Designing a small binder for Cas2

How do you get a small protein to grip a surface where greasy and charged groups sit side by side? That was the chemical problem at this site on the CRISPR-associated endoribonuclease Cas2, from Spirochaetota. Its strands and loops mixed aliphatic and aromatic side chains with acids and bases, and burying a polar group without a partner is costly.

The target sequence was: MFISVVYDVVSTDSKKKISDVLKQFGLKKIMDTLYESYDFPVGKLGNLKKDISNELDMDDKLRIYQYPLESKFKVSYIEEKKWKRLSVEI

We began with this 73-residue minibinder: MTPEEQLEKDFNKVIEAAKAARKDPSGYENLREAFIALVKAERAVAKVKSGPVKLAVGEGRTIIEIPNFLLAQ

Folding the sequences together gives this model.
């Protein structure tokens, strides 16, 4: 599936750790704090989310835009280290 | 156009680019560009608003509410 990950994290340490997690999962840097994958394996999404939440602080923001080849556009986002989702029928 | 109007426009462009890429994988470059524009628009809204943003999306103009994603500067 296609995913795009964007984040706004306060500390330089968290920025480095998130960047390393995204690279480890095969995402490519597009611009500062924006990574993407055209062919992200659906089965790895849960592990990605877990590793992300482990590296963020309470005030950090991160969002995953998901476009599986289906009728729904999904956004996963993290607030206060808790994952939330939004789905839009397209 | 206000930052919110631009965000709504760019969100809808992502949806349309994604539909096109589903039909033709050569459209993934356009989808990438649409996401870049979307992120820039989200950052612009975050500079002027502190709360959630309501957007009308898709052909049916369904109202969705998204959190103000990025930290305000």
């Amino acid at each position: 599936m296609f995913i795009s990950v964007v984040y706004d994290v306060v500390s330089t340490d968290s920025k480095k750790k998130i960047s390393d997690v995204l690279k480890q999962f095969g995402l490519k840097k597009i611009m500062d704090t924006l990574y993407e994958s055209y062919d992200f394996p659906v089965g790895k999404l849960g592990n990605l989310k877990k590793d992300i939440s482990n590296e963020l602080d309470m005030d950090d923001k991160l969002r995953i835009y998901q476009y599986p080849l289906e009728s729904k556009f999904k956004v996963s986002y993290i607030e206060e280290k808790k994952w939330k989702r939004l789905s839009v029928e397209i | 156009m206000t930052p919110e109007e631009q965000l709504e426009k760019d969100f809808n462009k992502v949806i349309e680019a994604a539909k096109a890429a589903r039909k033709d994988p050569s459209g993934y470059e356009n989808l990438r560009e649409a996401f870049i524009a979307l992120v820039k628009a989200e950052r612009a809204v975050a500079k002027v608003k502190s709360g959630p943003v309501k957007l009308a999306v898709g052909e049916g103009r369904t109202i969705i509410e998204i959190p103000n994603f990025l930290l305000a500067q």

Every structure and outcome here was computed, judged at the modelled interface rather than measured. The starting design could not be placed reliably on the target. A script chose the mutations, building each candidate on the best design so far, the incumbent.

1. We started with A18Y+F35M, in the binder's first and second helices, where neither old residue had contacts we could trust. The pair made predicted binding stronger and became the incumbent. Tyr18 lay against the target's Tyr67, Pro68 and Ile90 and hydrogen-bonded to the Pro68 backbone, while Met35 met target Ser4, Tyr65 and Tyr67. A broad ring and a flexible chain plausibly suited this aromatic patch, though we could not divide the credit.

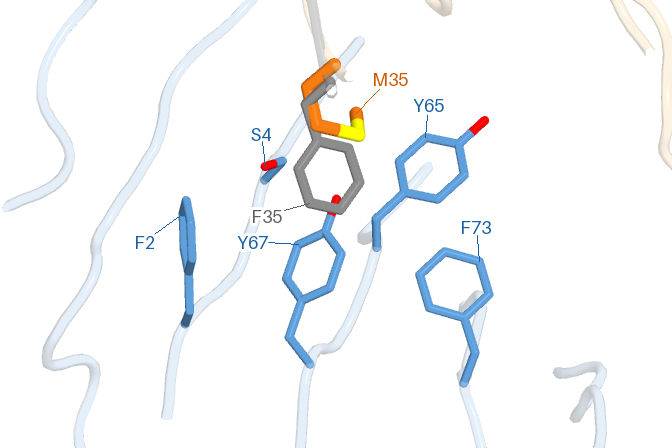
F35M beside target Ser4, Tyr65 and Tyr67, with the old side chain gray, the new one orange and target residues blue. Dashes in these pictures mark polar contacts in a single prediction; the discussion ignores those that don't recur across predictions.

2. Next came L38I+P67A. Leu38, in the second helix, had touched target Tyr65; Pro67, in a binder loop, had rested on target Tyr77 and made a backbone hydrogen bond to Arg63. On evaluation, this was a far looser predicted binder than the incumbent, with no dependable placement. Isoleucine's branching may have suited the helix poorly, or alanine may have left the loop too flexible.

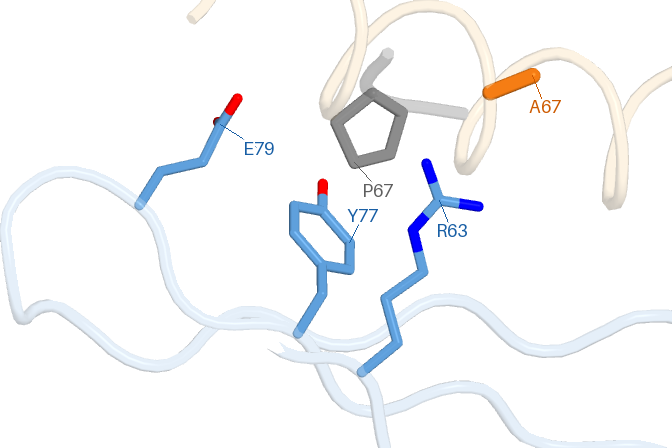
P67A, laid onto the earlier design's pose, near target Arg63, Tyr77 and Glu79.

3. In Y28R+I64L, the old residues had touched target Phe2 from the second helix and Val88 from the second strand, respectively. The change seemed to do essentially nothing to predicted binding, so the incumbent stayed. Arg28 lay against target Tyr38 and hydrogen-bonded to its backbone, and Leu64 reached both Leu86 and Val88. The first helix lost contacts with target Phe73 and Ile90, so gains and losses may have cancelled.

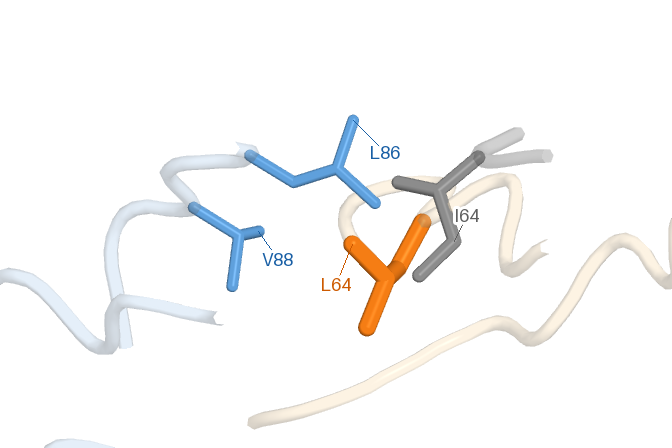
I64L beside target Leu86 and Val88.

4. L38F+P67L revisited the leucine on target Tyr65 and the proline by target Arg63 and Tyr77. It made predicted binding much weaker, and the binder's position became uncertain. Both replacements were hydrophobic, which suggested that shape or backbone constraint mattered beyond greasiness.

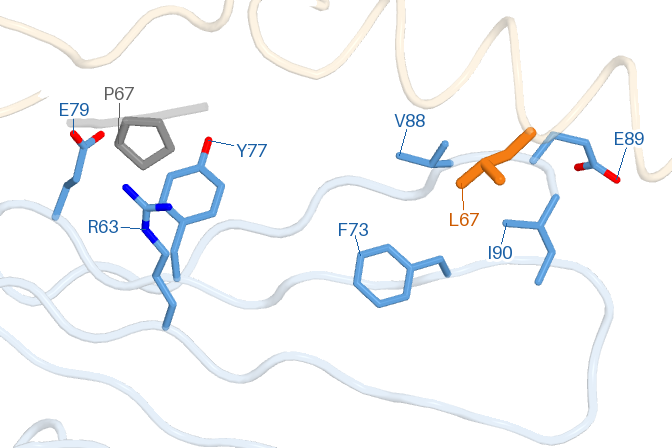
P67L, laid onto the earlier design's pose, near target Arg63, Tyr77 and Val88.

5. K19L+V57A+P67R replaced a first-helix lysine touching target Ile90, a first-strand valine touching Val88, and the same loop proline. The result was predicted to bind far more loosely than the incumbent, and no trustworthy complex emerged. Losing the proline was a recurring suspect, but either companion mutation could have contributed.

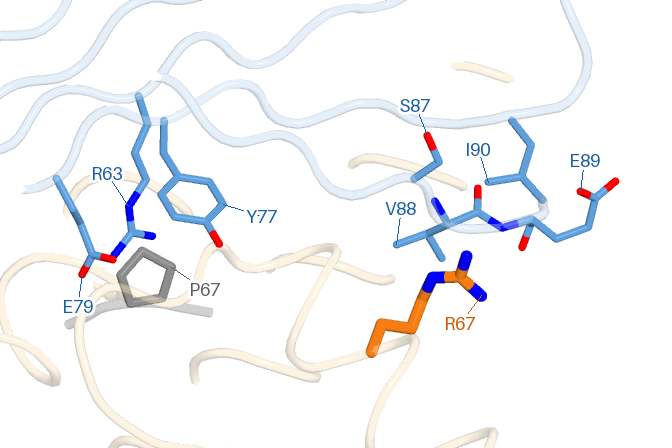
P67R, laid onto the earlier design's pose, near target Arg63, Tyr77 and Glu79.

6. Now consider I15L+A21Y+L71K. In the first helix, Ile15 had touched target Phe73 and Ile90, while Ala21 had no consistent partner; the backbone of loop residue Leu71 had hydrogen-bonded to target Asp8. The change seemed to help predicted binding greatly, and all three mutations were carried forward. Leu15 added target Val88, Tyr21 covered Phe2 and Leu69, and Lys71 kept the backbone bond. Wider hydrophobic coverage was a likely reason.

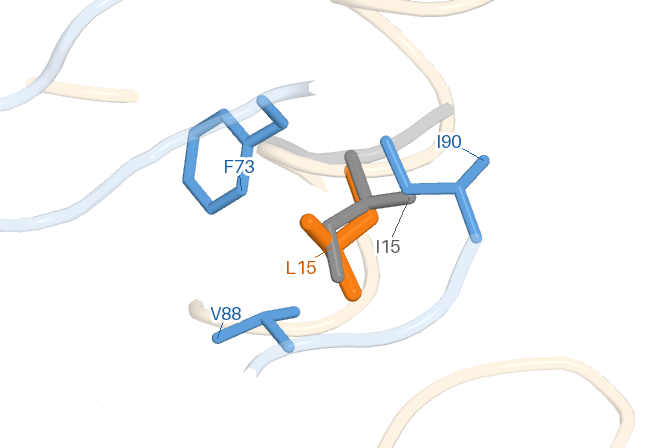
I15L among target Phe73, Val88 and Ile90.

7. Y18R+L70I altered the tyrosine that spanned target Tyr67, Pro68, Phe73 and Ile90 and bonded to the Pro68 and Ser71 backbones, along with a loop leucine against target Asp8. It made computed binding much weaker. Arg18 touched target Tyr67 and Leu69, bonding to the latter's backbone, while Ile70 only grazed Asp8 and Lys61. A charged chain was probably a poor substitute for the ring, although both positions lost contact.

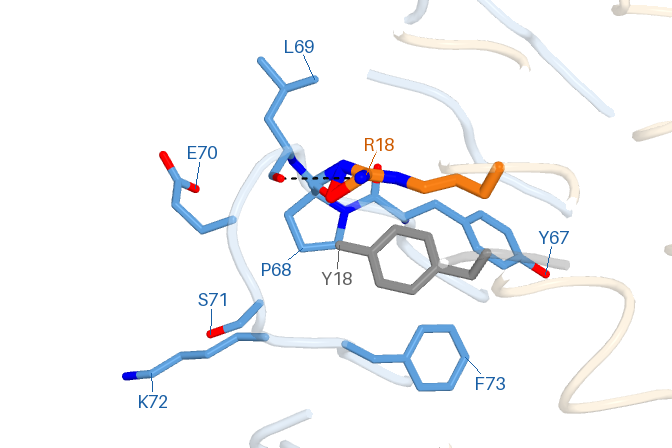
Y18R beside target Tyr67, Pro68, Leu69 and Phe73.

8. D10L+P67A paired a first-helix aspartate that had no lasting target contact with the proline by target Arg63 and Tyr77. This candidate was a far looser predicted binder than the incumbent and could not be positioned with confidence. Suspicion of proline loss grew, since its ring restrains the backbone, but that mutation was never tested alone.

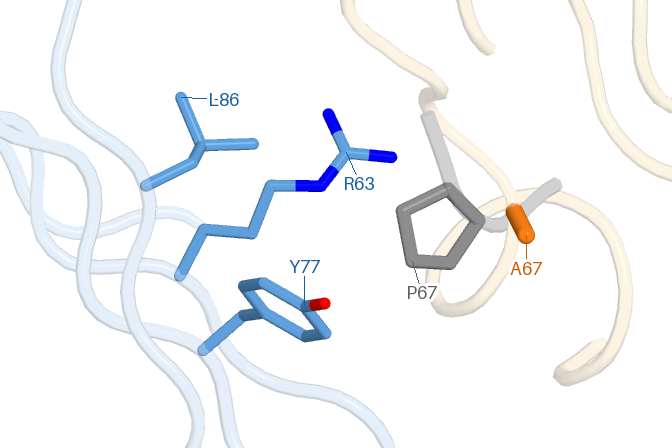
P67A near target Arg63, Tyr77 and Leu86.

9. With I66L+L70F, we had a second-strand isoleucine that merely brushed target Arg63 and Leu86, and the leucine against target Asp8. The change seemed to help in the prediction, giving a new incumbent. Leu66 settled against Arg63 and Phe70 remained on Asp8. Closer packing may have outweighed the loss of a hydrogen bond between binder Glu42 and target Tyr65.

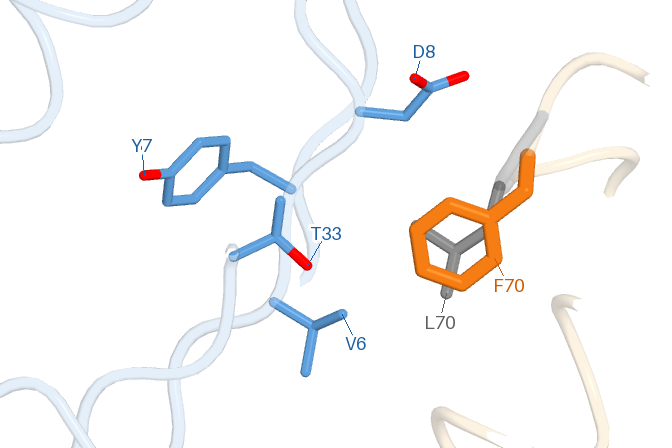
L70F near target Val6, Tyr7, Asp8 and Thr33.

10. Y21H+M35W+N68A involved three interface residues. Tyr21 had covered target Phe2, Tyr67 and Leu69; Met35 had met Ser4, Leu34, Tyr65 and Tyr67; and loop residue Asn68 had a backbone bond to target Lys61. The combination made predicted binding much weaker, leaving no reliable arrangement. Tryptophan may have crowded the methionine's niche, or histidine may have offered too little hydrophobic surface.

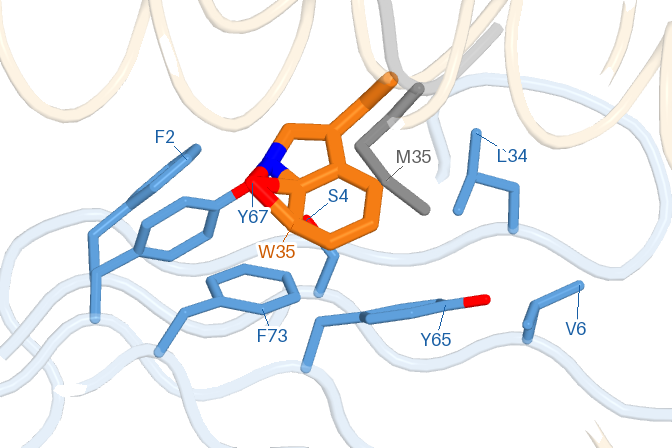
M35W among target Ser4, Leu34, Tyr65 and Tyr67.

11. V39A stood alone, at a second-helix valine nestled against target Val6, Met31 and Leu34. The resulting binder was predicted to hold far more loosely than the incumbent. Alanine scarcely reached those residues, and contacts along the first helix shifted too. Removing two methyl groups probably left this hydrophobic patch underfilled.

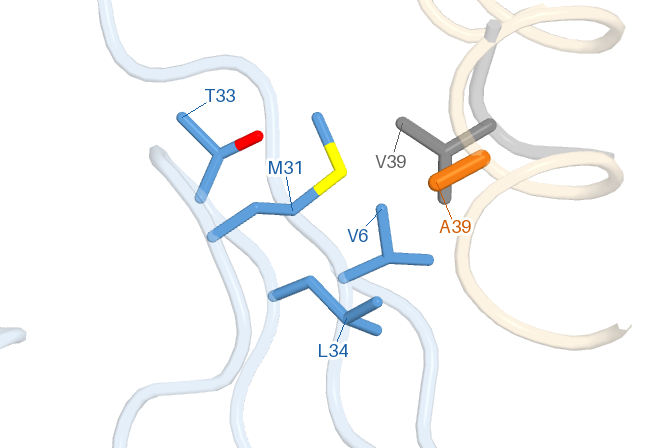
V39A facing target Val6, Met31 and Leu34.

12. F11L changed a first-helix phenylalanine that had rested on target Val88. The change seemed to hurt predicted binding badly. Leu11 touched target Phe73 instead, while binder Leu15 lost Val88 and binder Tyr18 lost Phe73 and Ile90. The larger ring apparently helped seat the whole helix.

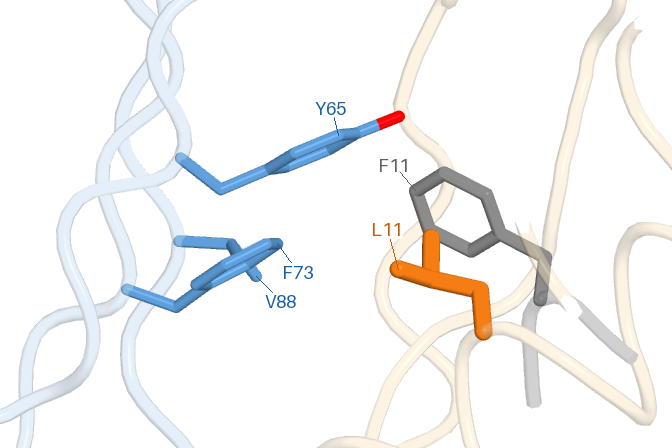
F11L near target Tyr65, Phe73 and Val88.

13. L15I+Y21A restored two starting residues, replacing the leucine on target Phe73 and Val88 and the tyrosine on Phe2, Tyr67 and Leu69. It made modelled binding much weaker. Ile15 touched only target Ile90, and Ala21 found no regular partner. Since Lys71 remained, this suggested that one or both helix mutations had mattered in candidate 6.

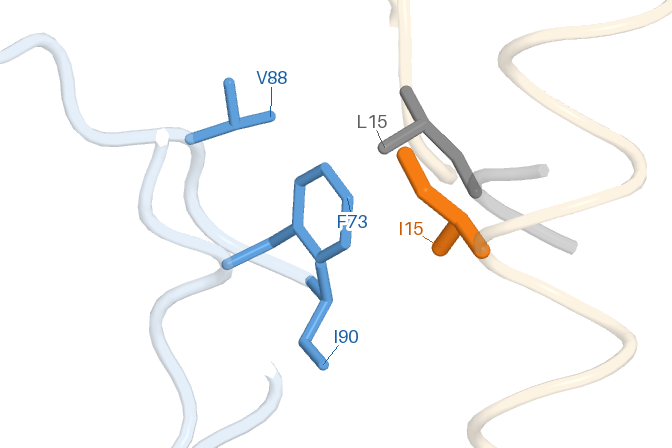
L15I among target Phe73, Val88 and Ile90.

14. Y21L+R22F+R43F replaced that same tyrosine and two arginines. First-helix Arg22 had bonded to the backbones of target Leu69 and Ser71; second-helix Arg43 had salt-bridged target Asp32 and hydrogen-bonded to its backbone and to Thr33. This was a far looser predicted binder than the incumbent. Leu21 had no stable contact, Phe22 touched target Leu69, and Phe43 touched Asp8. Phenylalanine cannot supply arginine's hydrogen bonds or charge, which likely compounded the tyrosine's loss.

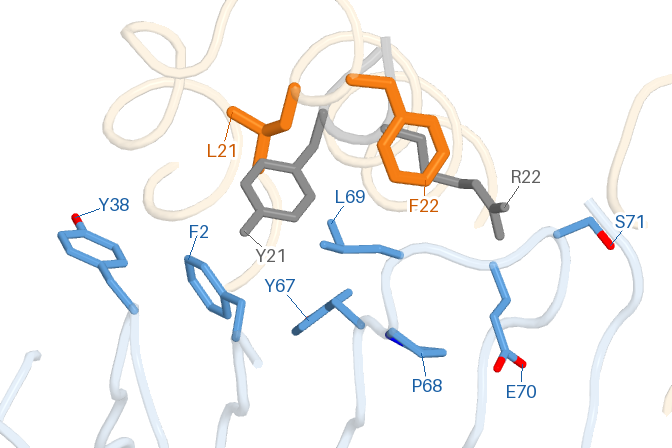
R22F and Y21L near target Phe2, Tyr67, Leu69 and Ser71.

15. Y18V+Y21L exchanged both first-helix tyrosines, which together had covered target Phe2, Tyr67, Pro68, Leu69, Phe73 and Ile90. The change seemed to hurt greatly in the model. Val18 retained target Tyr67 and Phe73 but lost the Pro68 backbone bond, and Leu21 kept only Phe2. These smaller side chains probably could not span so broad a surface.

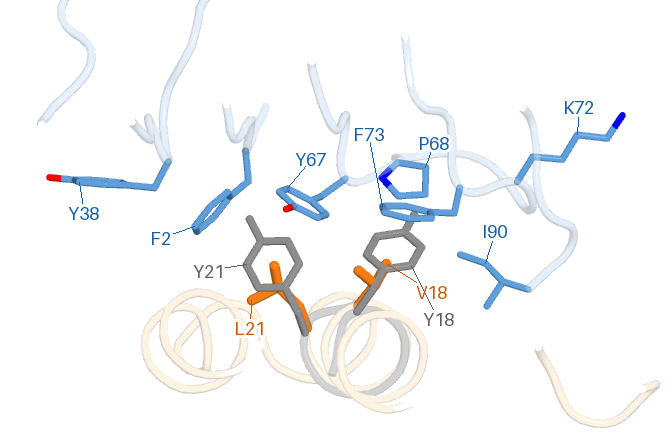
Y18V and Y21L near target Phe2, Tyr67, Pro68 and Phe73.

16. R22A+L31G concerned the arginine bonded to the backbones of target Leu69 and Ser71, and a second-helix leucine on target Tyr67. The pair made predicted binding much weaker. Ala22 touched target Pro68 without those bonds, and Gly31 had no persistent contact. Both losses could have mattered, and glycine also tends to destabilize helices.

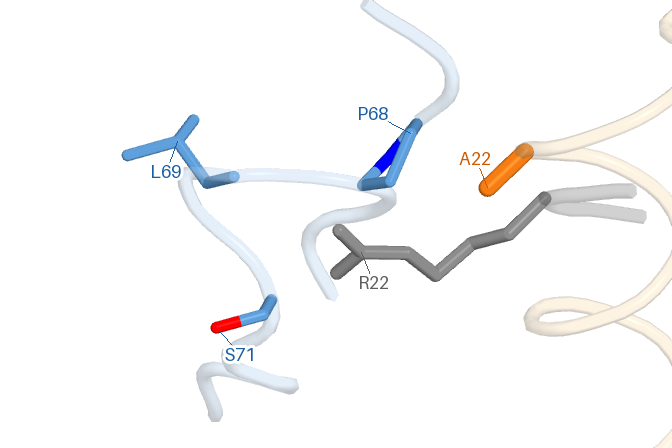
R22A beside target Pro68, Leu69 and Ser71.

17. F69L changed a binder loop residue lying among target Val6, Tyr7, Lys61, Leu62 and Arg63. It gave a tighter predicted binder than the incumbent and was kept. Leu69 held the same partners except Arg63, and binder Arg22 gained a hydrogen bond to the target's Pro68 backbone. Leucine may have fitted more comfortably, though the contacts alone did not explain the gain.

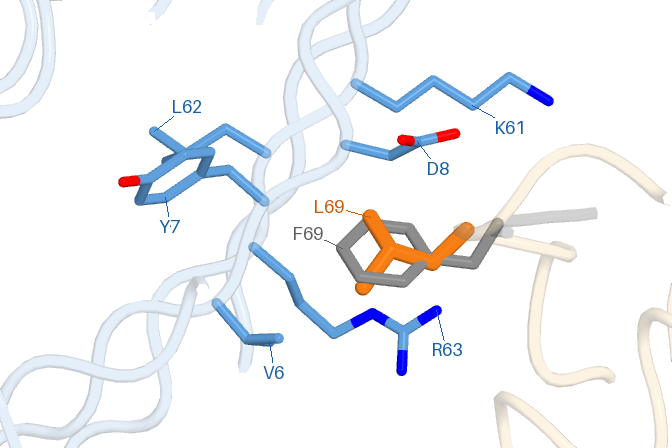
F69L among target Val6, Tyr7, Lys61, Leu62 and Arg63.

That candidate was the best overall, carrying I15L+A18Y+A21Y+F35M+I66L+F69L+L70F+L71K. It had a confidently modelled interface and was predicted to bind far better than the start.

Its sequence was: MTPEEQLEKDFNKVLEAYKAYRKDPSGYENLREAMIALVKAERAVAKVKSGPVKLAVGEGRTIIELPNLFKAQ

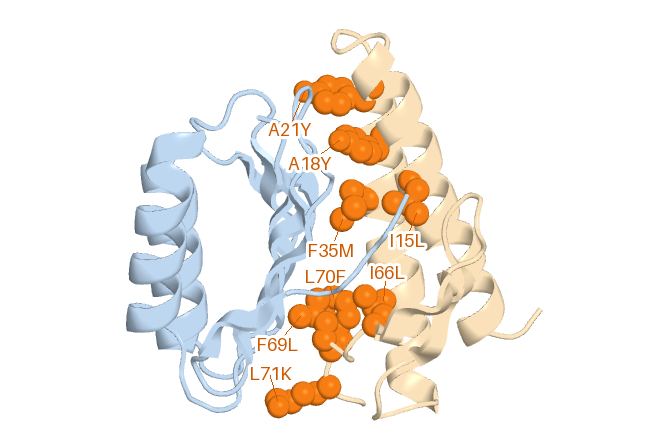
The whole final complex, with the target pale blue, the binder pale orange and side chains that differ from the start as orange spheres.

So what did this target want? Along the binder's first helix, the predictions favored broad hydrophobic coverage: Phe11 on target Val88, Leu15 by Phe73 and Ile90, and tyrosines at 18 and 21 across Phe2 and the loop from Tyr67 to Phe73. Along the second helix, they favored well-fitted nonpolar side chains, with Leu31, Met35 and Leu38 against the target's Tyr65 and Tyr67 patch, and Val39 against Val6, Met31 and Leu34.

Polar target groups had matching partners in the favored design. Binder Arg22 bonded to the target's loop backbone, and binder Arg32, Glu42 and Arg43 paired with target Glu36, Arg63 and Asp32, respectively. Near the binder's C-terminus, the predictions favored Leu66, Pro67, Leu69 and Phe70, amid backbone hydrogen bonds to target Arg63, Lys61 and Asp8.

The clearest things to avoid were shrinking binder Phe11 or Val39, since each was tested alone. Replacing Pro67, Tyr18, Tyr21 or Arg22 was also disfavored every time, though always alongside other mutations. Yet bulk was no general remedy: at binder position 69, the predictions favored leucine over the larger phenylalanine.